# Swap by swap: a minibinder for 4-hydroxybenzoate synthetase

The target was 4-hydroxybenzoate synthetase from *Mergibacter septicus*.

Target sequence: MLRKELELDYYRTWLQQDDWQREFSFLPQKIRVWLEEQNSLTAKLKLYFPELQVHLISEGWIKAEKINADGWLREVILKHRARKLVFAQTFIPEKTANSVAKPLLSIGAKPIGEWLFKQKLRREDLKWKQDPISGNYARKSRLKILGQPLEVSEMFFNLEDY

Starting binder: DIKDEIIEIIKFVIEIIDKLLERYKRKRKKGGEGSKERAKKLIKYIIFIIKFIIKKLKKYLKKNQ

Structure prediction before any mutation:
């Protein structure tokens, strides 16, 4: 088993833990500006990191027995040259994936944010946490497109150094 | 081989535990949260780490049957 595979599984497991918080006021401003970004995170990243690339890690249907929901999971790492910036998970419940979000199933390695923010999008929830082991920050967004939900989780690698 | 993969999983978990304990020591010195709240967070993260290693070992053992 490769070390990189263990690290990826650790990020996945950590992002699934329900230990999020919604109070942003205590965060340093340099962190807050990223975690509270209401518009396309990808567009903001491109402003700071012009050679931003999307690397597809996995995508496919999953059976989420413990949350009683099936859906489409897409995982990417956003990089600038050799620098990893974000590990992102987009979970699209089956109903949403078969309706308003159907085009996302064939998007591949293309940036999801540009398509997503062209829709009539409502952000219902935004929460964050920090991994005490790595120091990395993450946020989780619950979004709706025409009433149909999806979730986006982003773990920022070394956000302090952006 | 099989033993090398199990050793790598164990090394990874030990690294995680070491980092967690070091961060716990730093927060104790800086104050902020009370000792009960810090201990509760530490215990929750230890449980999380235990669940992670159990999941990886189960998956590994299933794969090699």
């Amino acid at each position: 088993m490769l070390r990189k595979e263990l690290e990826l599984d650790y990020y996945r497991t950590w992002l699934q833990q329900d230990d999020w918080q919604r109070e942003f006021s205590f965060l340093p401003q340099k962190i807050r500006v990223w975690l509270e970004e209401q518009n396309s995170l990808t567009a903001k990243l491109k402003l700071y990191f012009p050679e931003l690339q999307v690397h597809l890690i996995s995508e496919g249907w999953i059976k989420a027995e413990k949350i009683n929901a099936d859906g489409w999971l897409r995982e990417v790492i956003l990089k600038h040259r050799a620098r990893k910036l974000v590990f992102a998970q987009t979970f699209i419940p089956e109903k949403t994936a078969n309706s308003v979000a159907k085009p996302l199933l064939s998007i591949g390695a293309k940036p999801i944010g540009e398509w997503l923010f062209k829709q009539k999008l409502r952000r219902e929830d935004l929460k964050w946490k920090q991994d005490p082991i790595s120091g990395n920050y993450a946020r989780k967004s619950r979004l709706k497109i025409l009433g149909q939900p999806l979730e986006v989780s982003e773990m920022f690698f070394n956000l302090e150094d952006y | 081989d099989i033993k090398d993969e199990i050793i790598e999983i164990i090394k990874f978990v030990i690294e995680i535990i070491d980092k967690l304990l070091e961060r716990y020591k730093r927060k104790r010195k800086k104050g902020g949260e009370g000792s009960k709240e810090r201990a509760k967070k530490l215990i929750k993260y230890i449980i999380f780490i235990i669940k992670f290693i159990i999941k990886k070992l189960k998956k590994y053992l299933k794969k090699n049957q």

All structures and binding effects described here were computed, not measured in a lab.

## Candidate 1: E5->D

E5, in the binder's first helix, had no consistent contact with the target. For this binder, E5->D was predicted to be binding-neutral. D5 lay against target L2, apparently to little benefit. The starting design remained the parent sequence, meaning the best design so far, on which the next candidate was built.

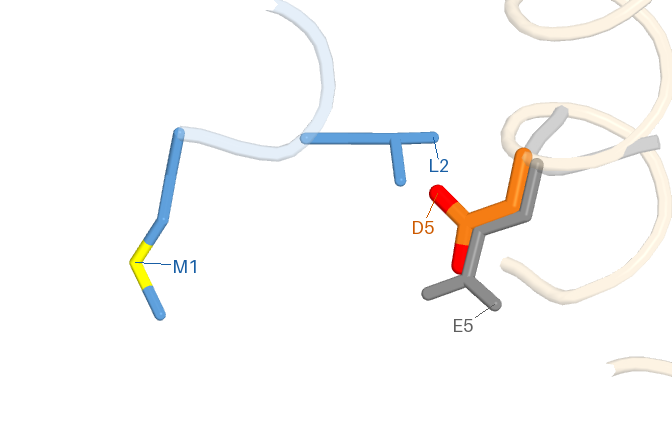
E5->D near target M1 and L2, with the old side chain in gray, the new one in orange and target residues in blue. The close-ups each come from a single predicted structure, whose polar contacts are dashed; the text counts only contacts that most of the models share.

## Candidate 2: F12->E

Further along the first helix, F12 rested against target R3, L6, E7 and Y10. With F12->E in place, predicted binding was weaker than for the parent sequence. No reliable pose emerged, but a negative charge probably suited neither the hydrophobic L6 nor the acidic E7.

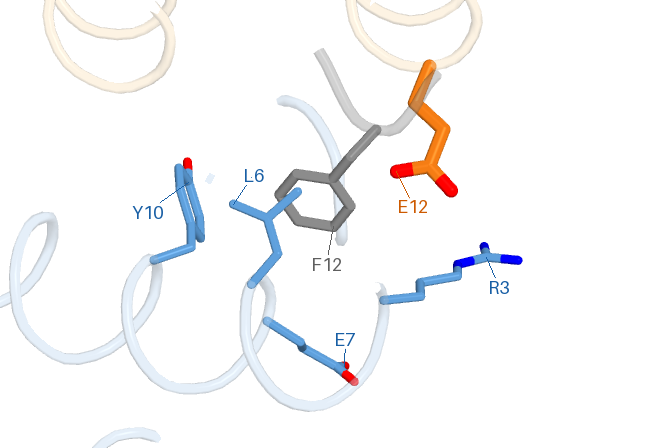
F12->E beside target R3, L6, E7 and Y10.

## Candidate 3: F52->T/K55->R

In the binder's second helix, F52 covered target D9, Y10 and T13, while K55 only grazed T13. The F52->T/K55->R variant was predicted to bind far worse. Its placement on the target was uncertain. Losing the aromatic ring was a plausible cause, although the two swaps were not separated.

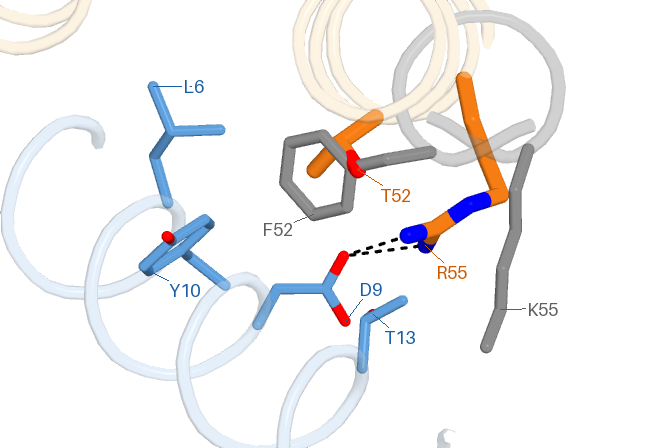
F52->T/K55->R with target L6, D9, Y10 and T13.

## Candidate 4: Y45->Q

Y45, in the second helix, leaned on P132 in a target loop. For this binder, Y45->Q helped predicted binding, and the candidate became the parent sequence.

Q45 met target I133 instead, and the binder shifted. Binder E8 gained a salt bridge to target R3 and binder I9 reached target L2, while binder F12 and I16 lost touch with target Y10, and F12 also left target L6. The smaller, more flexible glutamine may have let the whole binder settle differently.

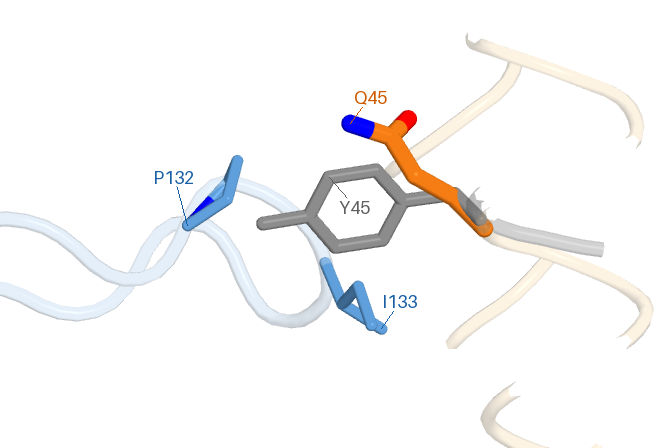
Y45->Q near target P132 and I133, with the old binder overlaid on the new pose.

## Candidate 5: L20->M/R23->V

Two first-helix residues faced that same loop: L20 touched target I133, and R23 hydrogen-bonded to the backbone of target P132 and I133. With L20->M/R23->V in place, modelled binding was far weaker than for the parent sequence. There was no trustworthy pose to inspect. Valine's side chain cannot form hydrogen bonds, and methionine may have fitted less neatly than leucine, so either swap could have contributed.

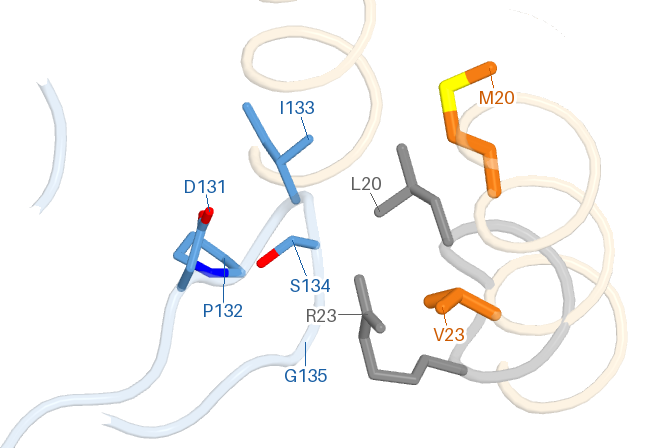
L20->M/R23->V overlaid on the earlier pose, alongside target D131 through G135.

## Candidate 6: I9->R/F52->K

I9, in the first helix, sat among target L2, R3 and L6, while binder F52 lay over target D9, Y10 and T13. The I9->R/F52->K variant was predicted to bind much worse.

In a shifted pose, R9 kept only target L6, K52 kept only target T13, and binder E8 lost its salt bridge to target R3. Both swaps put a charge where a hydrophobic side chain had been, probably making burial costlier, but neither could be singled out.

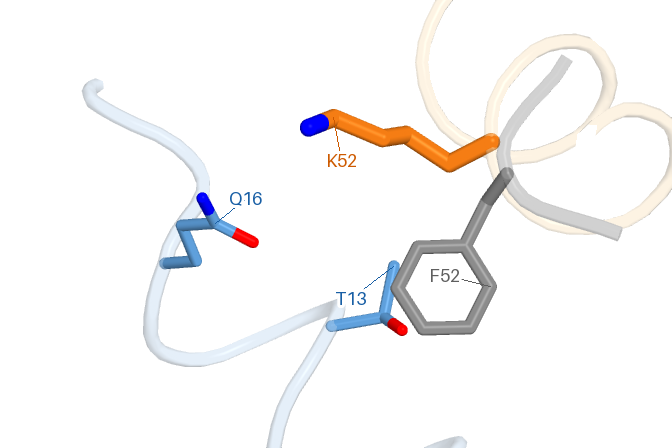
The F52->K swap near target T13 and Q16, with the old binder overlaid on the new pose.

## Candidate 7: I9->N

This time binder I9, the neighbor of target L2, R3 and L6, changed alone. For this binder, I9->N severely hindered predicted binding. The complex could not be modelled with confidence. Asparagine is close to isoleucine in size but polar, which suggested that the target's leucines favored a hydrophobic partner.

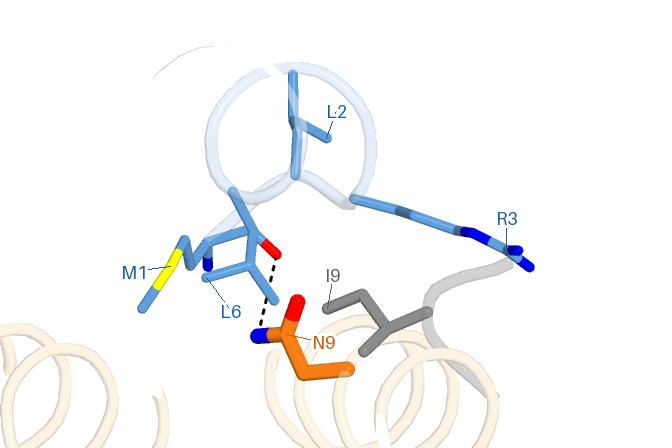
I9->N with target M1, L2, R3 and L6.

## Candidate 8: R23->N

Binder R23 reached the backbone of target P132 and I133 through hydrogen bonds. With R23->N in place, computed binding was weaker than for the parent sequence. N23 retained the bond to P132 but not to I133, and the binder moved, breaking the salt bridge between its E8 and target R3. Arginine's length probably helped it hold the loop.

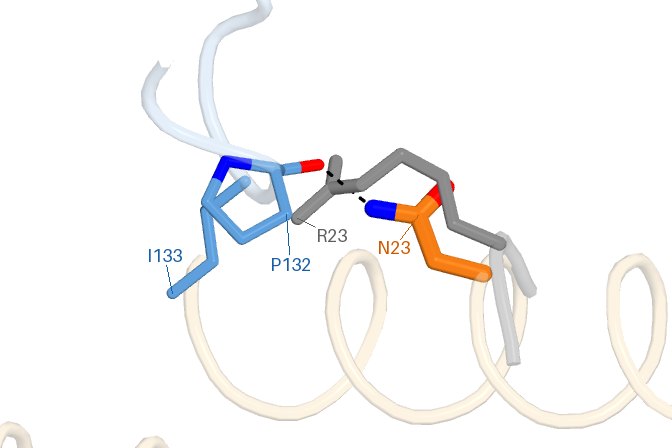
R23->N by target P132 and I133, with the old binder superimposed on the new pose.

## Candidate 9: L20->A

Binder L20 made a hydrophobic contact with target I133. The L20->A variant was predicted to bind far worse. A20 still touched I133, though binder F48 traded that residue for target Y10. These modest changes did not explain so large a drop, but a methyl group may simply have covered too little of the loop.

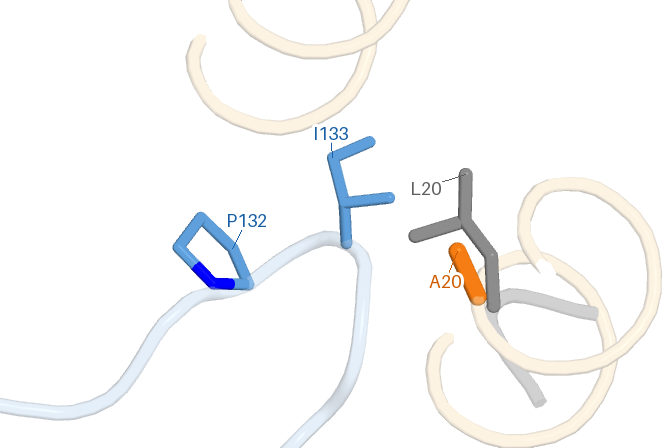
L20->A next to target P132 and I133.

## Candidate 10: E8->D

E8, in the first helix, engaged target R3 through packing, a backbone hydrogen bond and a salt bridge. For this binder, E8->D hindered modelled binding. D8 preserved the packing and the hydrogen bond but lost the salt bridge. The charge was unchanged, so aspartate's shorter reach was the likely cause.

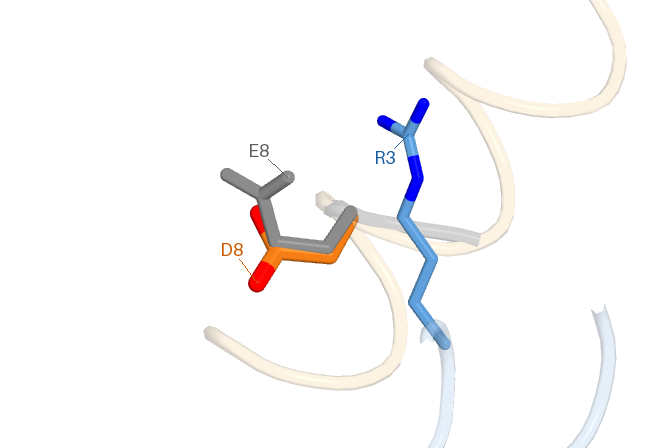
E8->D and target R3.

## Candidate 11: E15->R

Two turns along the helix, binder E15 formed its own salt bridge with target R3. With E15->R in place, predicted binding was much weaker than for the parent sequence. R15 brought a positive charge close to R3, the pose changed, and binder E8 lost its bridge too. Turning attraction into repulsion probably unsettled this part of the interface.

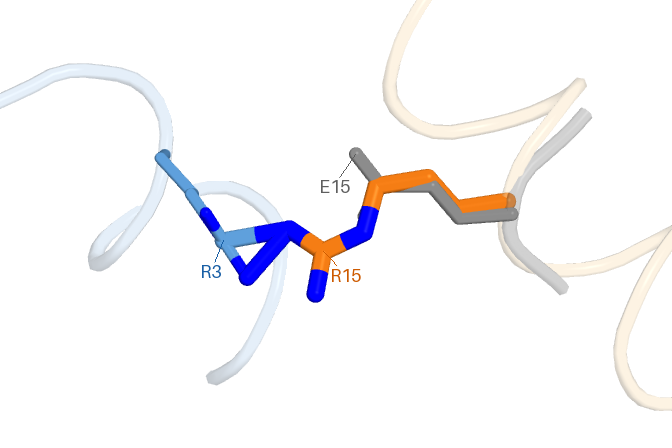
E15->R near target R3, with the old binder overlaid on the new pose.

## Candidate 12: K56->V

K56, in the second helix, touched target L6 and formed a salt bridge with target D9. The K56->V variant was predicted to bind better and became the parent sequence, carrying Y45->Q along.

V56 kept only the L6 contact. The binder shifted again, returning its F12 to target L6 and Y10 and its I16 to Y10, while its E8 let go of target R3. Better hydrophobic packing seemed to outweigh the lost salt bridges.

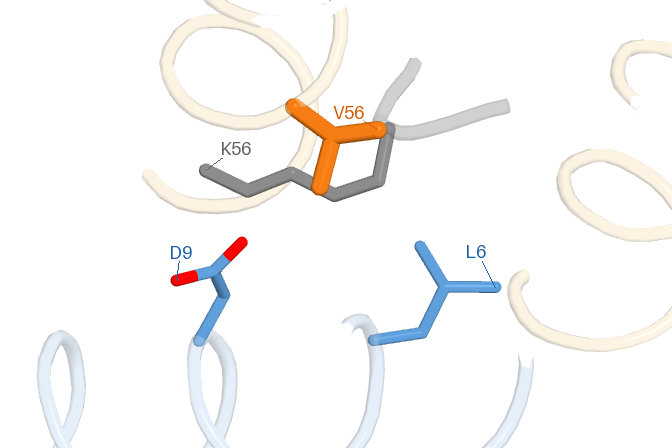
K56->V beside target L6 and D9.

## Candidate 13: E5->D/K55->Y

By now binder E5 rested on target L2, while binder K55 only brushed target D9, R12 and T13. For this binder, E5->D/K55->Y helped predicted binding, and both swaps joined the parent sequence.

D5 stayed on L2, and Y55 settled against D9, perhaps offering a broader surface than lysine. The earlier neutral result for E5->D pointed toward the tyrosine, but it came from a different parent sequence, so the credit remained uncertain.

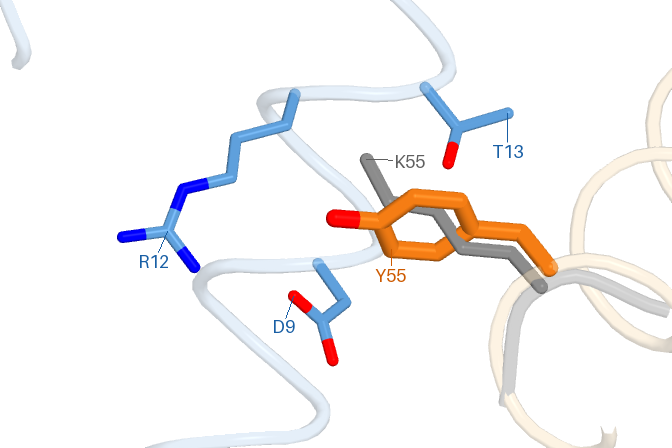
The K55->Y swap with target D9, R12 and T13.

## Candidate 14: K19->R

K19, in the first helix, lay along target I133. With K19->R in place, expected binding was about the same as for the parent sequence, which stayed unchanged. R19 made the same contact, presumably because both side chains offer a similar hydrocarbon stem.

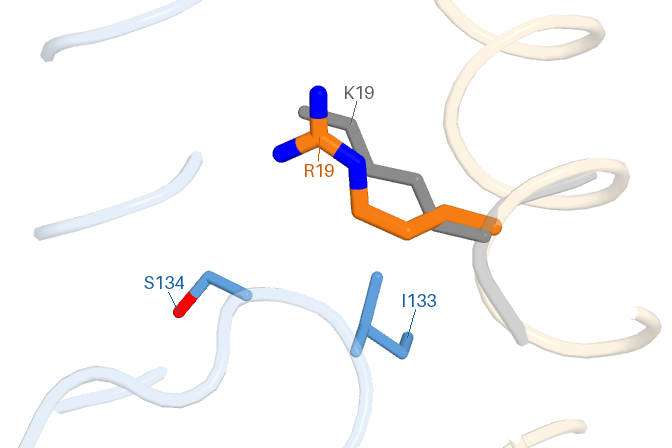
K19->R near target I133 and S134.

## Candidate 15: F52->Q

Binder F52 still spanned target D9, Y10 and T13. The F52->Q variant was predicted to bind far worse. It gave no dependable pose. Unlike the paired swaps to threonine and lysine, this one isolated position 52, and all three fitted the idea that this stretch of target helix favored a large, nonpolar ring.

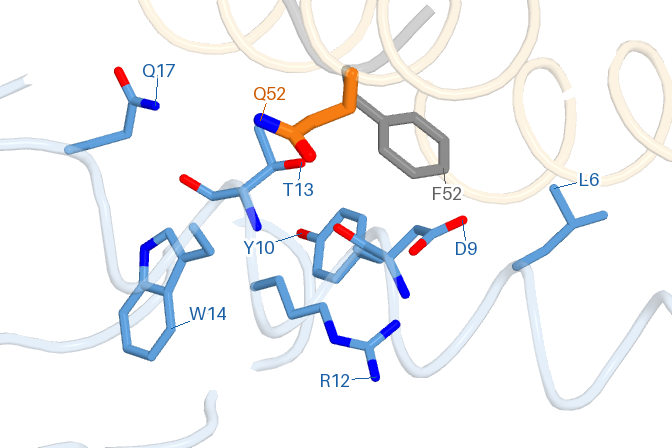
F52->Q overlaid on the earlier pose, among target residues including D9, Y10 and T13.

## Candidate 16: D1->S

D1, at the binder's N-terminal tip, made no lasting contact with the target. For this binder, D1->S was computed to be binding-neutral, and it was not kept. S1 found no partner either, probably because it lay too far from the interface.

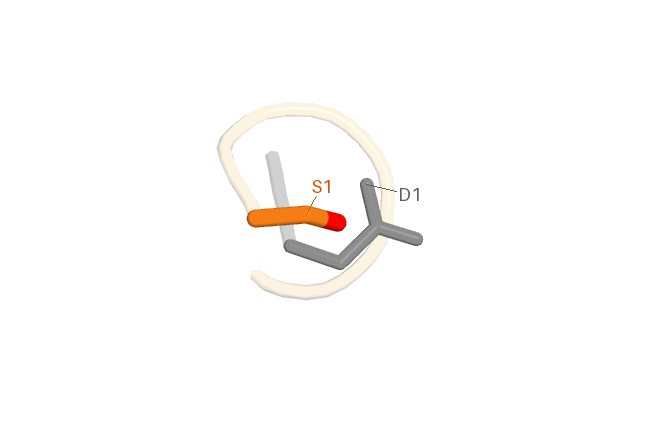
D1->S, with no target residue near enough to show.

## Candidate 17: F12->K

Binder F12 was nestled against target R3, L6, E7 and Y10, as at the start. With F12->K in place, predicted binding was far weaker than for the parent sequence. The binder could not be placed reliably. Since both charges had now fared poorly here, the missing hydrophobic ring was the simplest shared explanation.

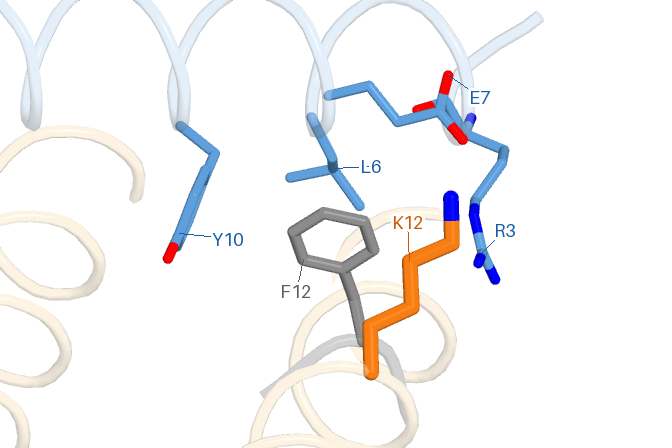
F12->K superimposed on the earlier pose, with target R3, L6, E7 and Y10.

## Candidate 18: I16->A

I16, in the first helix, bridged the target's helical Y10 and loop residue I133. The I16->A variant was predicted to bind worse. A16 reached only I133, and although binder E8 regained its salt bridge to target R3, that apparently did not make up for the lost packing.

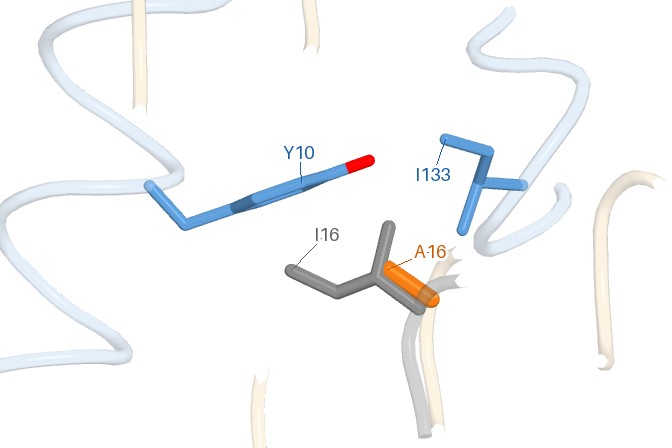
I16->A with target Y10 and I133.

## Candidate 19: I54->V

I54, in the binder's second helix, had no regular partner on the target. For this binder, I54->V was predicted to be binding-neutral, and the parent sequence was retained. V54 also stayed out of the interface, so trimming a methyl group probably mattered little.

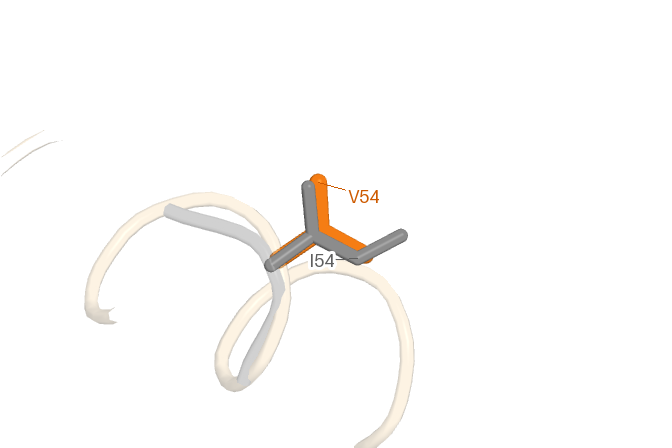
I54->V, with no target residue close enough to draw.

## The resulting design

The best design was candidate 13, which combined E5->D/Y45->Q/K55->Y/K56->V. It was predicted to bind far better than the starting binder, with a confidently modelled interface.

Final sequence: DIKDDIIEIIKFVIEIIDKLLERYKRKRKKGGEGSKERAKKLIKQIIFIIKFIIYVLKKYLKKNQ

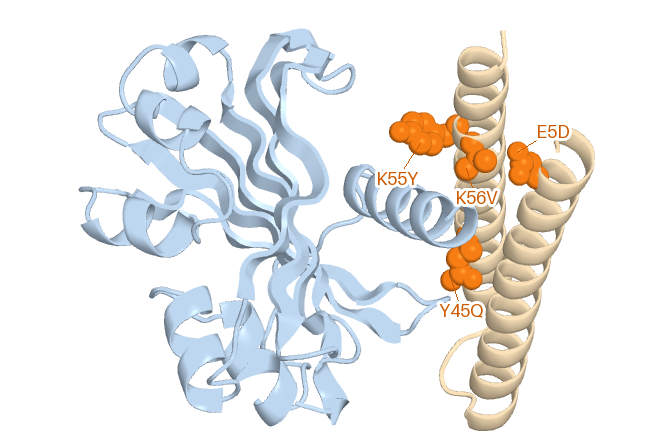
The final complex, with the target in pale blue, the binder in pale orange and the side chains that differ from the start as orange spheres.

## What this target wants from a binder

The predictions favored a hydrophobic center. Binder F12 and F52 laid aromatic rings around target Y10, binder I9 covered target L6, and binder I16 and L20 supplied aliphatic bulk against target I133. Polar or charged replacements at 9, 12 and 52 weakened predicted binding, as did alanine at 16 and 20. Binder F48 also made broad contact, though it was never swapped.

Among the polar positions, the predictions favored glutamate at binder 15, opposite target R3, and a long arginine at 23 to reach the loop around target P132. Glutamate did better than aspartate at binder 8 while it bridged to R3, but that bridge was absent from the final design.

Room for predicted improvement lay around the center, with glutamine at binder 45, a compact hydrophobic valine at 56, and tyrosine at 55 together with aspartate at 5. Some salt bridges proved expendable along the way. What the predictions argued against was making the central side chains polar, cutting them down, or placing a positive charge at binder 15 beside target R3.